# Questions at an Usher Protein's Surface: Learning from One Binder Design

An arginine in a target loop is the most distinctive residue of this site: the binder meets it with its own backbone rather than with side chains. The target is the fimbria/pilus outer membrane usher protein from Serratia marcescens, possibly one domain of it. Ushers help assemble pili and carry them across the bacterial outer membrane. The structures and the changes in binding described here are a computational model's predictions, not observations.

Target sequence: MQQSLALVEVPNAGNVEIINSTGVTTDWRGYAVVPYINSYHKNRINLNPQSFDDSVEIENNSQTVIPTKGAIVVANFASHIGNRIIFKVHHRGTEIPFGAVATLRSDPGKSGIVGNNNAVYMSGMPDAGTITLRWGAGGSCQGNYSIEPNDSASRVKQISLQCE

Starting binder, a 63-residue minibinder: SDEEDMKIAIKLIKGVKDPPKVLEAAAKKYGNPNQVPIKDVLKEFKKYLKKNPEYKKYLKLFQ

Folding the sequences together gives this model.
């Protein structure tokens, strides 16, 4: 029997569930152990996105590892605590149609629906980025935002977004 | 045994504050930063435990 293990590292992201190993979650450090993986075979390690805290941004939730016999292999999943932001969108002085879809260009999985008052809530957001809005048959615009790094606001931030 | 080594490694990874630092030290000897034989990781853990008195209780795993 060839026995290896995977050390899963999701920095500072606790309680992240590993789909392929029932009952295995990351601890408060962001570490989990997936024991008894198959040496010299592909072992797919999948994080359950439903287990992520709203503030956690994880860039990829799947990795494949191929350990040698009796080895520890590290599966590092890039993560950080993302911002919670309400964007107040401004587009050429006009209202954005209710239900327009906003996405983060660097991670389209981060999305939100524009509601009343040209506002859209997005969570898990990096400190800076480009927001793309799309609505209707071909309506779109983009806007950039930035916030101070290490702003201690675990609270929701309100940012005016100039969308062009 | 290989199974016993696995169980010891799991206990140390769960009990030590920053296991990746120990893995990194072991990896420098083999040139593979993301994959290290468990036996070599345990050698580095043993050195680490001797240098860090708060983890001295784990040394008995190596008897």
């Amino acid at each position: 029997m060839q026995q290896s293990l995977a050390l899963v590292e999701v920095p500072n992201a606790g309680n992240v569930e590993i789909i392929n190993s029932t009952g295995v979650t990351t601890d408060w450090r962001g570490y989990a152990v997936v024991p008894y993986i198959n040496s010299y075979h592909k072992n797919r390690i999948n994080l359950n996105p439903q287990s992520f805290d709203d503030s956690v941004e994880i860039e990829n939730n799947s990795q494949t590892v191929i350990p040698t016999k009796g080895a520890i292999v590290v599966a590092n999943f890039a993560s950080h605590i993302g911002n919670r932001i309400i964007f107040k969108v401004h587009h050429r002085g006009t209202e954005i149609p209710f239900g327009a879809v906003a996405t983060l260009r660097s991670d389209p999985g981060k999305s939100g629906i524009v509601g009343n008052n040209n506002a859209v809530y997005m969570s898990g957001m990096p400190d800076a980025g480009t927001i793309t809005l799309r609505w209707g048959a071909g309506g779109s615009c983009q806007g950039n935002y930035s916030i101070e790094p290490n702003d201690s606001a675990s609270r929701v931030k309100q940012i005016s977004l100039q969308c062009e | 045994s290989d199974e016993e080594d696995m169980k010891i490694a799991i206990k140390l990874i769960k009990g030590v504050k920053d296991p990746p630092k120990v893995l990194e030290a072991a990896a420098k000897k083999y040139g593979n930063p993301n994959q290290v034989p468990i036996k070599d990781v345990l050698k580095e853990f043993k050195k680490y435990l001797k240098k860090n008195p708060e983890y001295k209780k784990y040394l008995k795993l190596f008897q």

The arginine is target Arg29, reached by the backbones of binder Ile13, Val16 and Lys17. Nearby, target strands offer apolar side chains, including Leu5, Val33 and Ile72, and one acid, Glu9. Binder Asn34, Val36 and Ile38 pair backbone to backbone with target Val74, Ile72 and Gly70. Each variant below is compared with the baseline, the best design so far.

## 1. Asp18Glu/Ile38Ser

Asp18 lies in the loop after the binder's first helix, and Ile38 in its third helix. What happens when both change together?

Prediction: predicted affinity falls sharply, and the baseline stays. In the baseline, Asp18 hydrogen-bonds to target Tyr31, while Ile38 covers Gly70, Ala71 and Ile72. The model cannot place either new residue reliably. Small, polar serine probably suits that apolar patch poorly, but the paired edits cannot be separated.

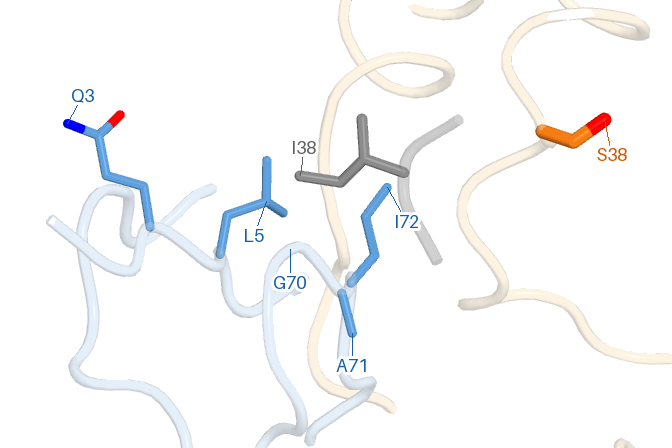
Close-up of Ile38Ser laid onto the earlier design's pose, with the old side chain gray, the new one orange, and target residues including Ala71 and Ile72 blue. Each close-up shows one of several predicted models, with close polar atoms joined by dashes; the text counts only contacts that most of the models share.

## 2. Leu23Ile

In the second helix, leucine becomes its isomer isoleucine. Can so small an edit matter?

Prediction: predicted affinity rises, so Ile23 joins the baseline. Before and after, residue 23 only grazes target Leu7, Ile72 and Val74. Binder Pro20 newly touches Leu7. The altered side-chain shape may suit this apolar area better, though the contacts explain little of the gain.

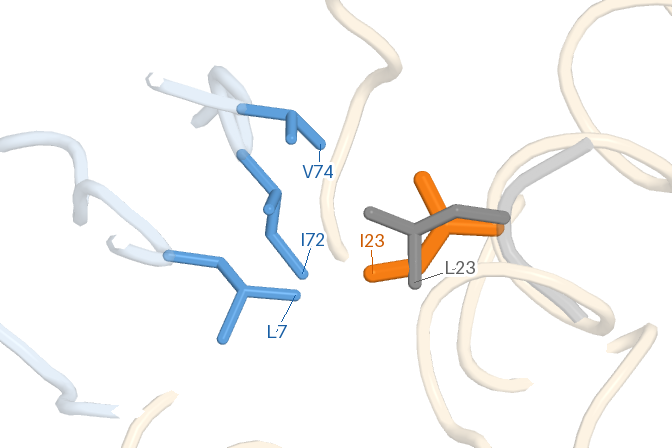
Close-up of Leu23Ile beside target Leu7, Ile72 and Val74.

## 3. Glu3Lys

Near the start of the first helix, an acid becomes a base. Does the reversed charge matter?

Prediction: predicted affinity is essentially unchanged, and the baseline keeps Glu3. That glutamate hydrogen-bonds to target Tyr36 and rests against it; Lys3 has no lasting contact with the target. The lost interaction therefore seems to contribute little.

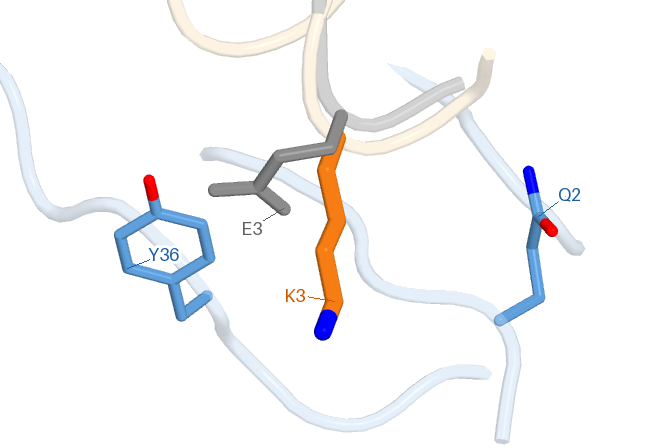
Close-up of Glu3Lys with target Gln2 and Tyr36.

## 4. Lys14Glu

Position 14, also in the first helix, goes from positive to negative. Does the target notice?

Prediction: predicted affinity holds level; Lys14 remains in the baseline. Either side chain makes only a slight contact with target Arg29. Opposite charges could attract here, but the contact is probably too marginal for that to count.

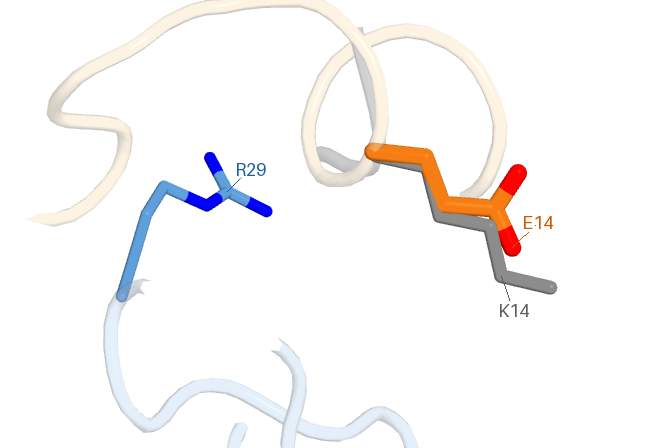
Close-up of Lys14Glu near target Arg29.

## 5. Glu3His

Position 3 now receives an aromatic ring. Is histidine a better partner than glutamate?

Prediction: predicted affinity stays about the same, and the edit is not carried forward. His3 still lies against target Tyr36, but the hydrogen bond made by Glu3 is gone. Keeping one contact while losing the other appears to make little difference.

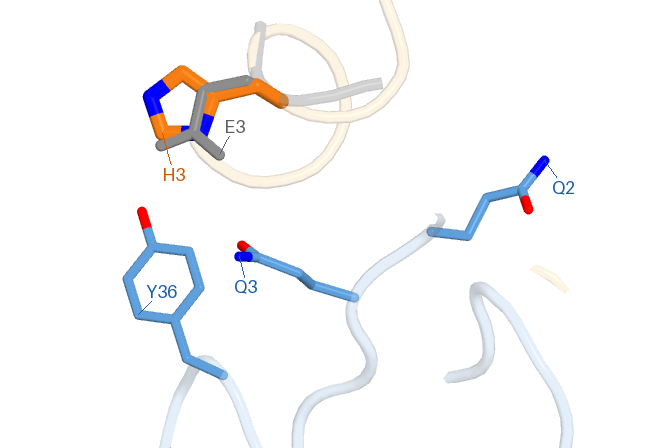
Close-up of Glu3His with target Gln2, Gln3 and Tyr36.

## 6. Ile23Lys

What if the second helix carries a long, charged side chain at position 23?

Prediction: predicted affinity falls, so Ile23 stays. Lys23 actually makes firmer contact with target Ile72 and Val74 than isoleucine did, while the light touch on Leu7 disappears. A likely reason for the loss is that a charged group is poorly matched to these apolar neighbors.

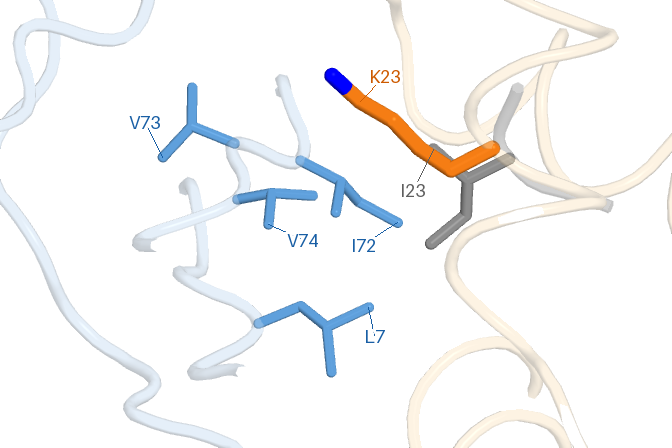
Close-up of Ile23Lys with target Leu7, Ile72, Val73 and Val74.

## 7. Glu3Gln

Glutamine keeps nearly the size of glutamate but drops its charge. Is the charge important at position 3?

Prediction: no clear change in predicted affinity, and Glu3 is retained. The contacts with target Tyr36 vanish, leaving Gln3 of the binder lightly touching Gln3 of the target. Neither the charge nor the tyrosine contact seems essential.

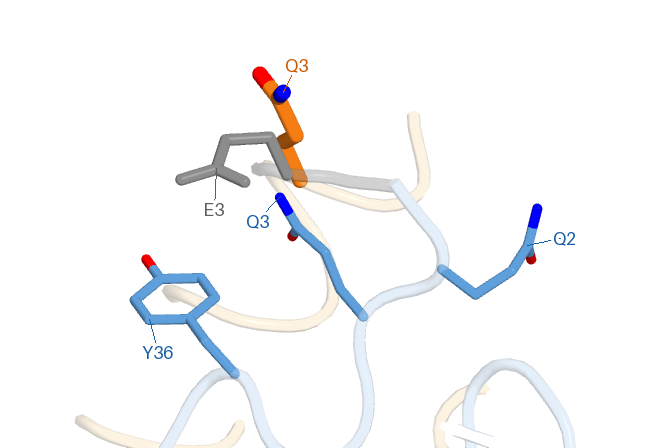
Close-up of Glu3Gln with target Gln2, Gln3 and Tyr36.

## 8. Ile38Asp

Here the third helix's Ile38 alone is replaced, by an acid. Can the site accept it?

Prediction: predicted affinity drops steeply, and the baseline is kept. Ile38 pairs through its backbone with target Gly70 and covers Gly70, Ala71 and Ile72; with Asp38, no dependable placement emerges. Putting a negative charge into apolar surroundings is the probable fault.

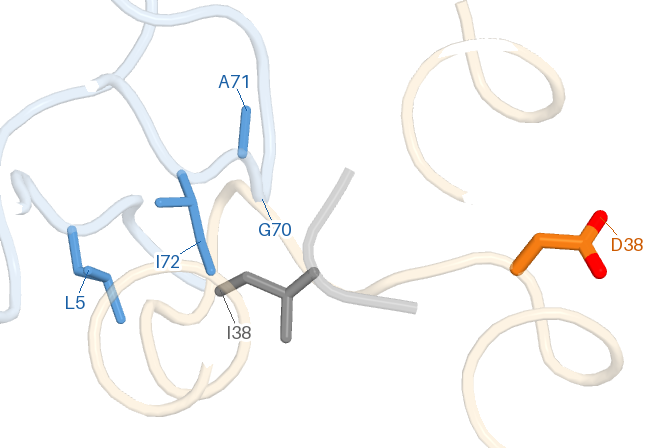
Close-up of Ile38Asp laid onto the earlier design's pose, with target Leu5, Gly70, Ala71 and Ile72.

## 9. Ile13Phe

Would a large aromatic ring at position 13, in the first helix, grip the target better?

Prediction: predicted affinity falls, leaving Ile13 in place. Phe13 reaches target Leu5 and Ile72 as well as Val33, and its backbone still bonds to Arg29. Elsewhere, though, Ile10 loses Val33, Asp18 loses its hydrogen bond to Tyr31, and Pro20 loses Leu7. The bulkier ring may disturb its neighbors more than its own contacts repay.

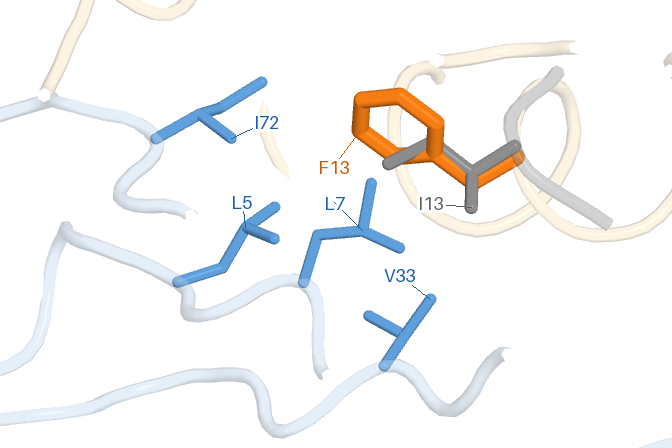
Close-up of Ile13Phe with target Leu5, Leu7, Val33 and Ile72.

## 10. Ile13Val/Lys17Arg

One edit trims an apolar side chain in the first helix; the other swaps one base for another in the following loop. What is the joint effect?

Prediction: predicted affinity is about level, and neither edit is adopted. Val13 touches target Leu7 and Val33, Arg17 lies on Trp28, and both backbones still bond to Arg29. Similar chemistry at both positions may explain the tolerance, although opposing effects could also cancel.

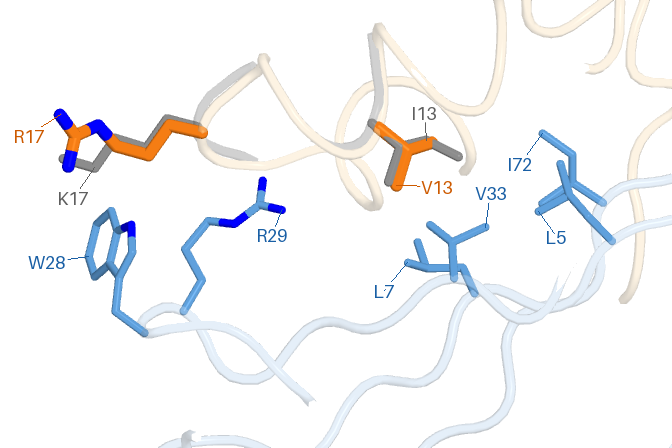
Close-up of Ile13Val/Lys17Arg with target residues including Trp28, Arg29 and Val33.

## 11. Gln35Ser

In the loop before the third helix, a long polar side chain becomes a short one. Does lost reach weaken the interface?

Prediction: predicted affinity rises, and Ser35 enters the baseline. Gln35 reached the backbones of target Ile66 and Thr68 and lay against Pro67, Thr68 and Val73. Ser35 concentrates on Thr68, keeping hydrogen bonds there, including one to its backbone. A compact polar group may simply fit better, but the reduced contacts do not themselves account for the gain.

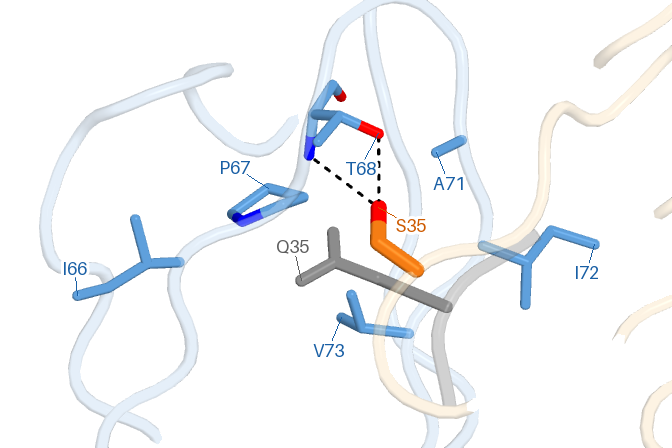
Close-up of Gln35Ser with target residues including Ile66, Pro67, Thr68 and Val73.

## 12. Pro20Trp

What does the largest natural side chain do at position 20, in the second helix?

Prediction: predicted affinity falls sharply, so Pro20 remains. Pro20 touches target Leu7 and Tyr31; Trp20 gives up both and meets Val74 instead. Lys17 gains contact with Trp28, evidently without making up the difference. The bulk of tryptophan is a plausible obstacle.

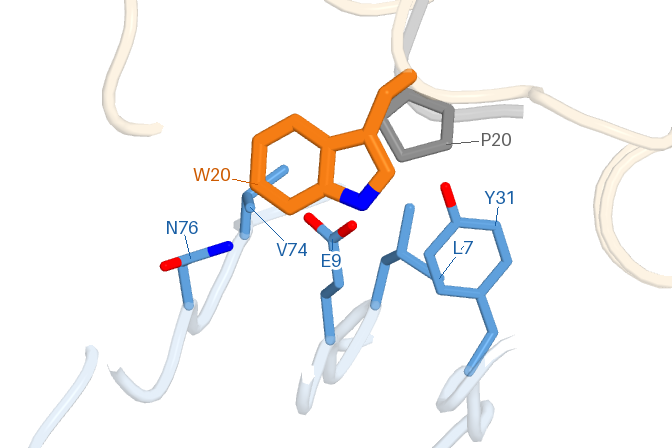
Close-up of Pro20Trp with target Leu7, Glu9, Tyr31, Val74 and Asn76.

## 13. Lys17Glu/Pro20Ala

Now the loop base becomes an acid while proline in the second helix shrinks to alanine. Do the two together shift binding?

Prediction: predicted affinity barely moves, and both original residues stay. Glu17 lies on target Trp28 and keeps its backbone bond to Arg29. Ala20 retains Tyr31 but loses Leu7, as its smaller size might suggest. Binder Asp18 also comes near target Glu9, an unfavorable pairing of negative charges. The separate effects remain unknown.

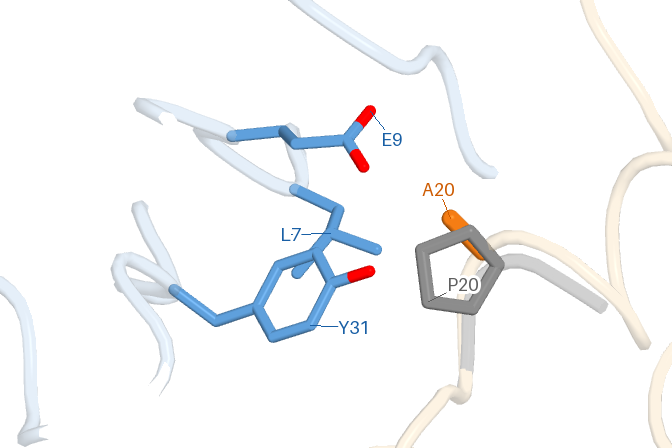
Close-up of Pro20Ala with target Leu7, Glu9 and Tyr31.

## 14. Glu3Val

Position 3 now loses its polar group altogether. Is an apolar residue acceptable?

Prediction: predicted affinity is again nearly unchanged; Glu3 is kept. Its hydrogen bond to target Tyr36 disappears, and Val3 settles on nothing in particular. This edge contact seems dispensable.

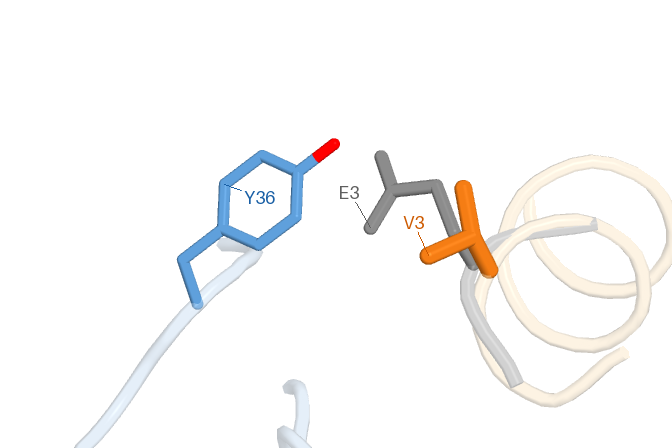
Close-up of Glu3Val near target Tyr36.

## 15. Met6Trp/Pro20Arg

The first helix gains a broad aromatic ring, the second a positive charge. How does the pair fare?

Prediction: predicted affinity rises, and both edits join the baseline. Met6 touched target Gln3, Ser4, Leu5 and Tyr36; Trp6 meets Gln3, Pro35 and Tyr36, and its side chain hydrogen-bonds to the Pro35 backbone. Arg20 forms a salt bridge with Glu9 and touches Val74, giving up Leu7 and Tyr31. Ile10 gains Leu5 and Lys17 gains Trp28, while the hydrogen bonds from Glu3 and Asp18 are lost. Opposite charges plausibly help at position 20, but the gain cannot be divided between the edits.

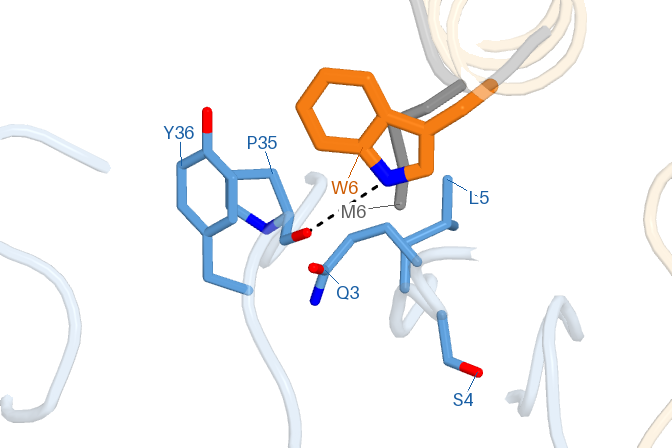
Close-up of Met6Trp with target Gln3, Ser4, Leu5, Pro35 and Tyr36.

## 16. Arg20Glu

What follows when the charge at position 20 is reversed?

Prediction: predicted affinity falls sharply, so Arg20 stays. The salt bridge gives way to two acids, binder Glu20 and target Glu9, close together. Glu20 does hydrogen-bond to Tyr31, but Trp6 also shifts away from Pro35 toward Ser4, Leu5 and Gly70, and Asp2 loses Gln2. Repulsion between like charges is the likeliest cause.

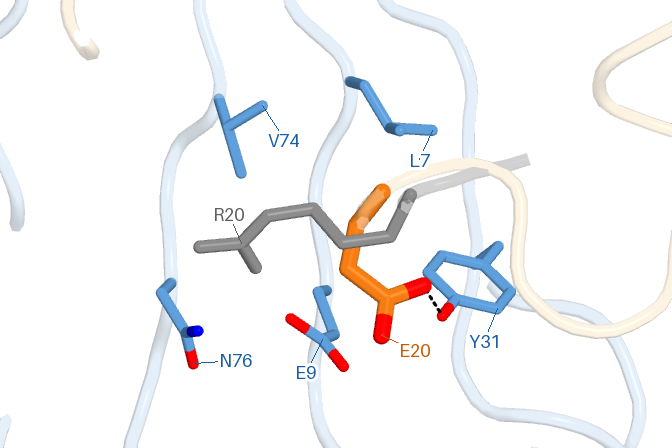
Close-up of Arg20Glu with target Leu7, Glu9, Tyr31, Val74 and Asn76.

## 17. Arg20Gln/Val41Arg

One edit removes a positive charge from the second helix; the other adds one to the third. Does the exchange balance?

Prediction: predicted affinity drops heavily, and the baseline is unchanged. Arg20 had its salt bridge with target Glu9, and Val41 lay against Ile72; the model finds no trustworthy position for either replacement. Losing the charge match and placing a charge beside an apolar residue could both hurt, but their shares are unknown.

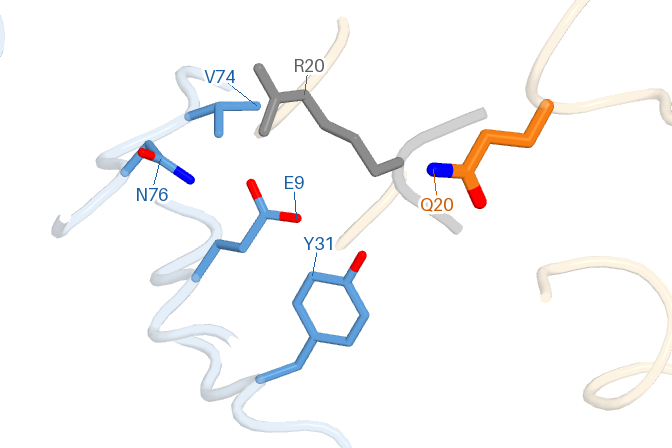
Close-up of Arg20Gln laid onto the earlier design's pose, with target Glu9, Tyr31, Val74 and Asn76.

## 18. Lys14Ile/Ile38Val

Position 14 turns apolar, and Ile38 loses a little bulk. Is that a safe combination?

Prediction: predicted affinity falls, so neither edit is kept. Val38 preserves the backbone pairing with target Gly70, but its side chain no longer covers Gly70, Ala71 and Ile72. Ile14 still just brushes Arg29. Trp6 leaves Pro35, and Asp2 leaves Gln2. Valine's smaller size may leave the patch underfilled, though the joint test cannot prove it.

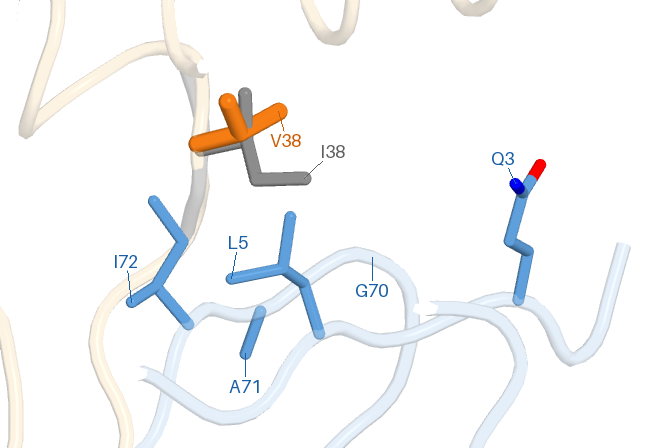
Close-up of Ile38Val with target Gln3, Leu5, Gly70, Ala71 and Ile72.

## 19. Asp18Ser

In the loop after the first helix, the acid becomes a small neutral residue. How much rests on it?

Prediction: predicted affinity falls sharply, and Asp18 stays. In the baseline it only skims target Tyr31, yet the model cannot settle Ser18 into a reliable pose. The missing negative charge may matter, but so slight a contact does not explain so large a loss.

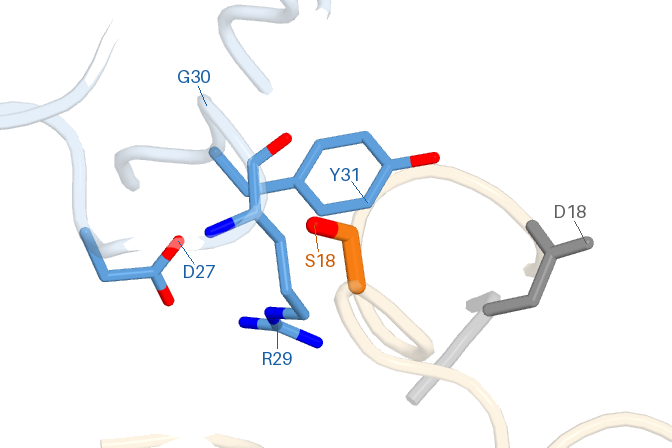
Close-up of Asp18Ser laid onto the earlier design's pose, with target Asp27, Arg29, Gly30 and Tyr31.

## What this target wants from a binder

The overall best design is the baseline carrying Leu23Ile, Gln35Ser, Met6Trp and Pro20Arg. Its predicted affinity is far above that of the starting binder.

Final binder sequence: SDEEDWKIAIKLIKGVKDPRKVIEAAAKKYGNPNSVPIKDVLKEFKKYLKKNPEYKKYLKLFQ

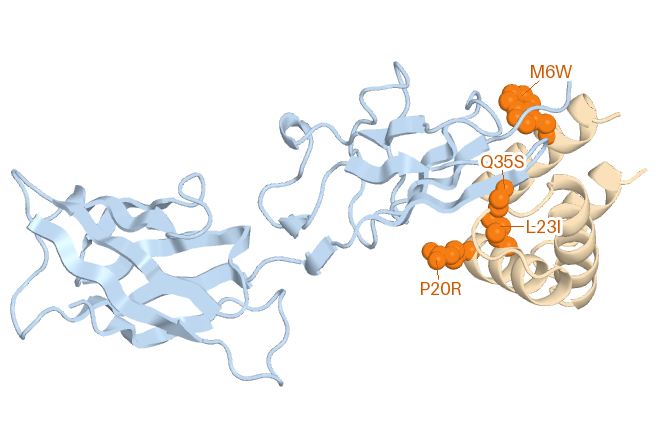
The whole final complex, with the target pale blue, the binder pale orange, and side chains that differ from the start shown as orange spheres.

The predictions favor an apolar core. Position 38 wants isoleucine against target Ala71 and Ile72: aspartate alone is strongly disfavored, and serine and valine fail in combinations. Position 23 favors isoleucine over leucine or lysine. Position 13 favors a modest apolar side chain over phenylalanine, while its backbone, with those of 16 and 17, meets Arg29. Valine at 41 suits Ile72; arginine there was tested only alongside another edit.

At position 20, the predictions favor a positive charge facing target Glu9. Glutamate is clearly disfavored, and so was tryptophan in place of the earlier proline. Tryptophan at 6 looks promising beside Pro35 and Tyr36, but it arrived together with Arg20, so its own value is uncertain. A short polar serine at 35 suits Thr68, and aspartate at 18 is worth keeping even though its contacts do not show why.

Position 3 tolerates every replacement tried, so it is a poor place to seek gains. Above all, the predictions advise against charges in the apolar patch, an acid beside Glu9, and the assumption that more contacts always mean tighter binding.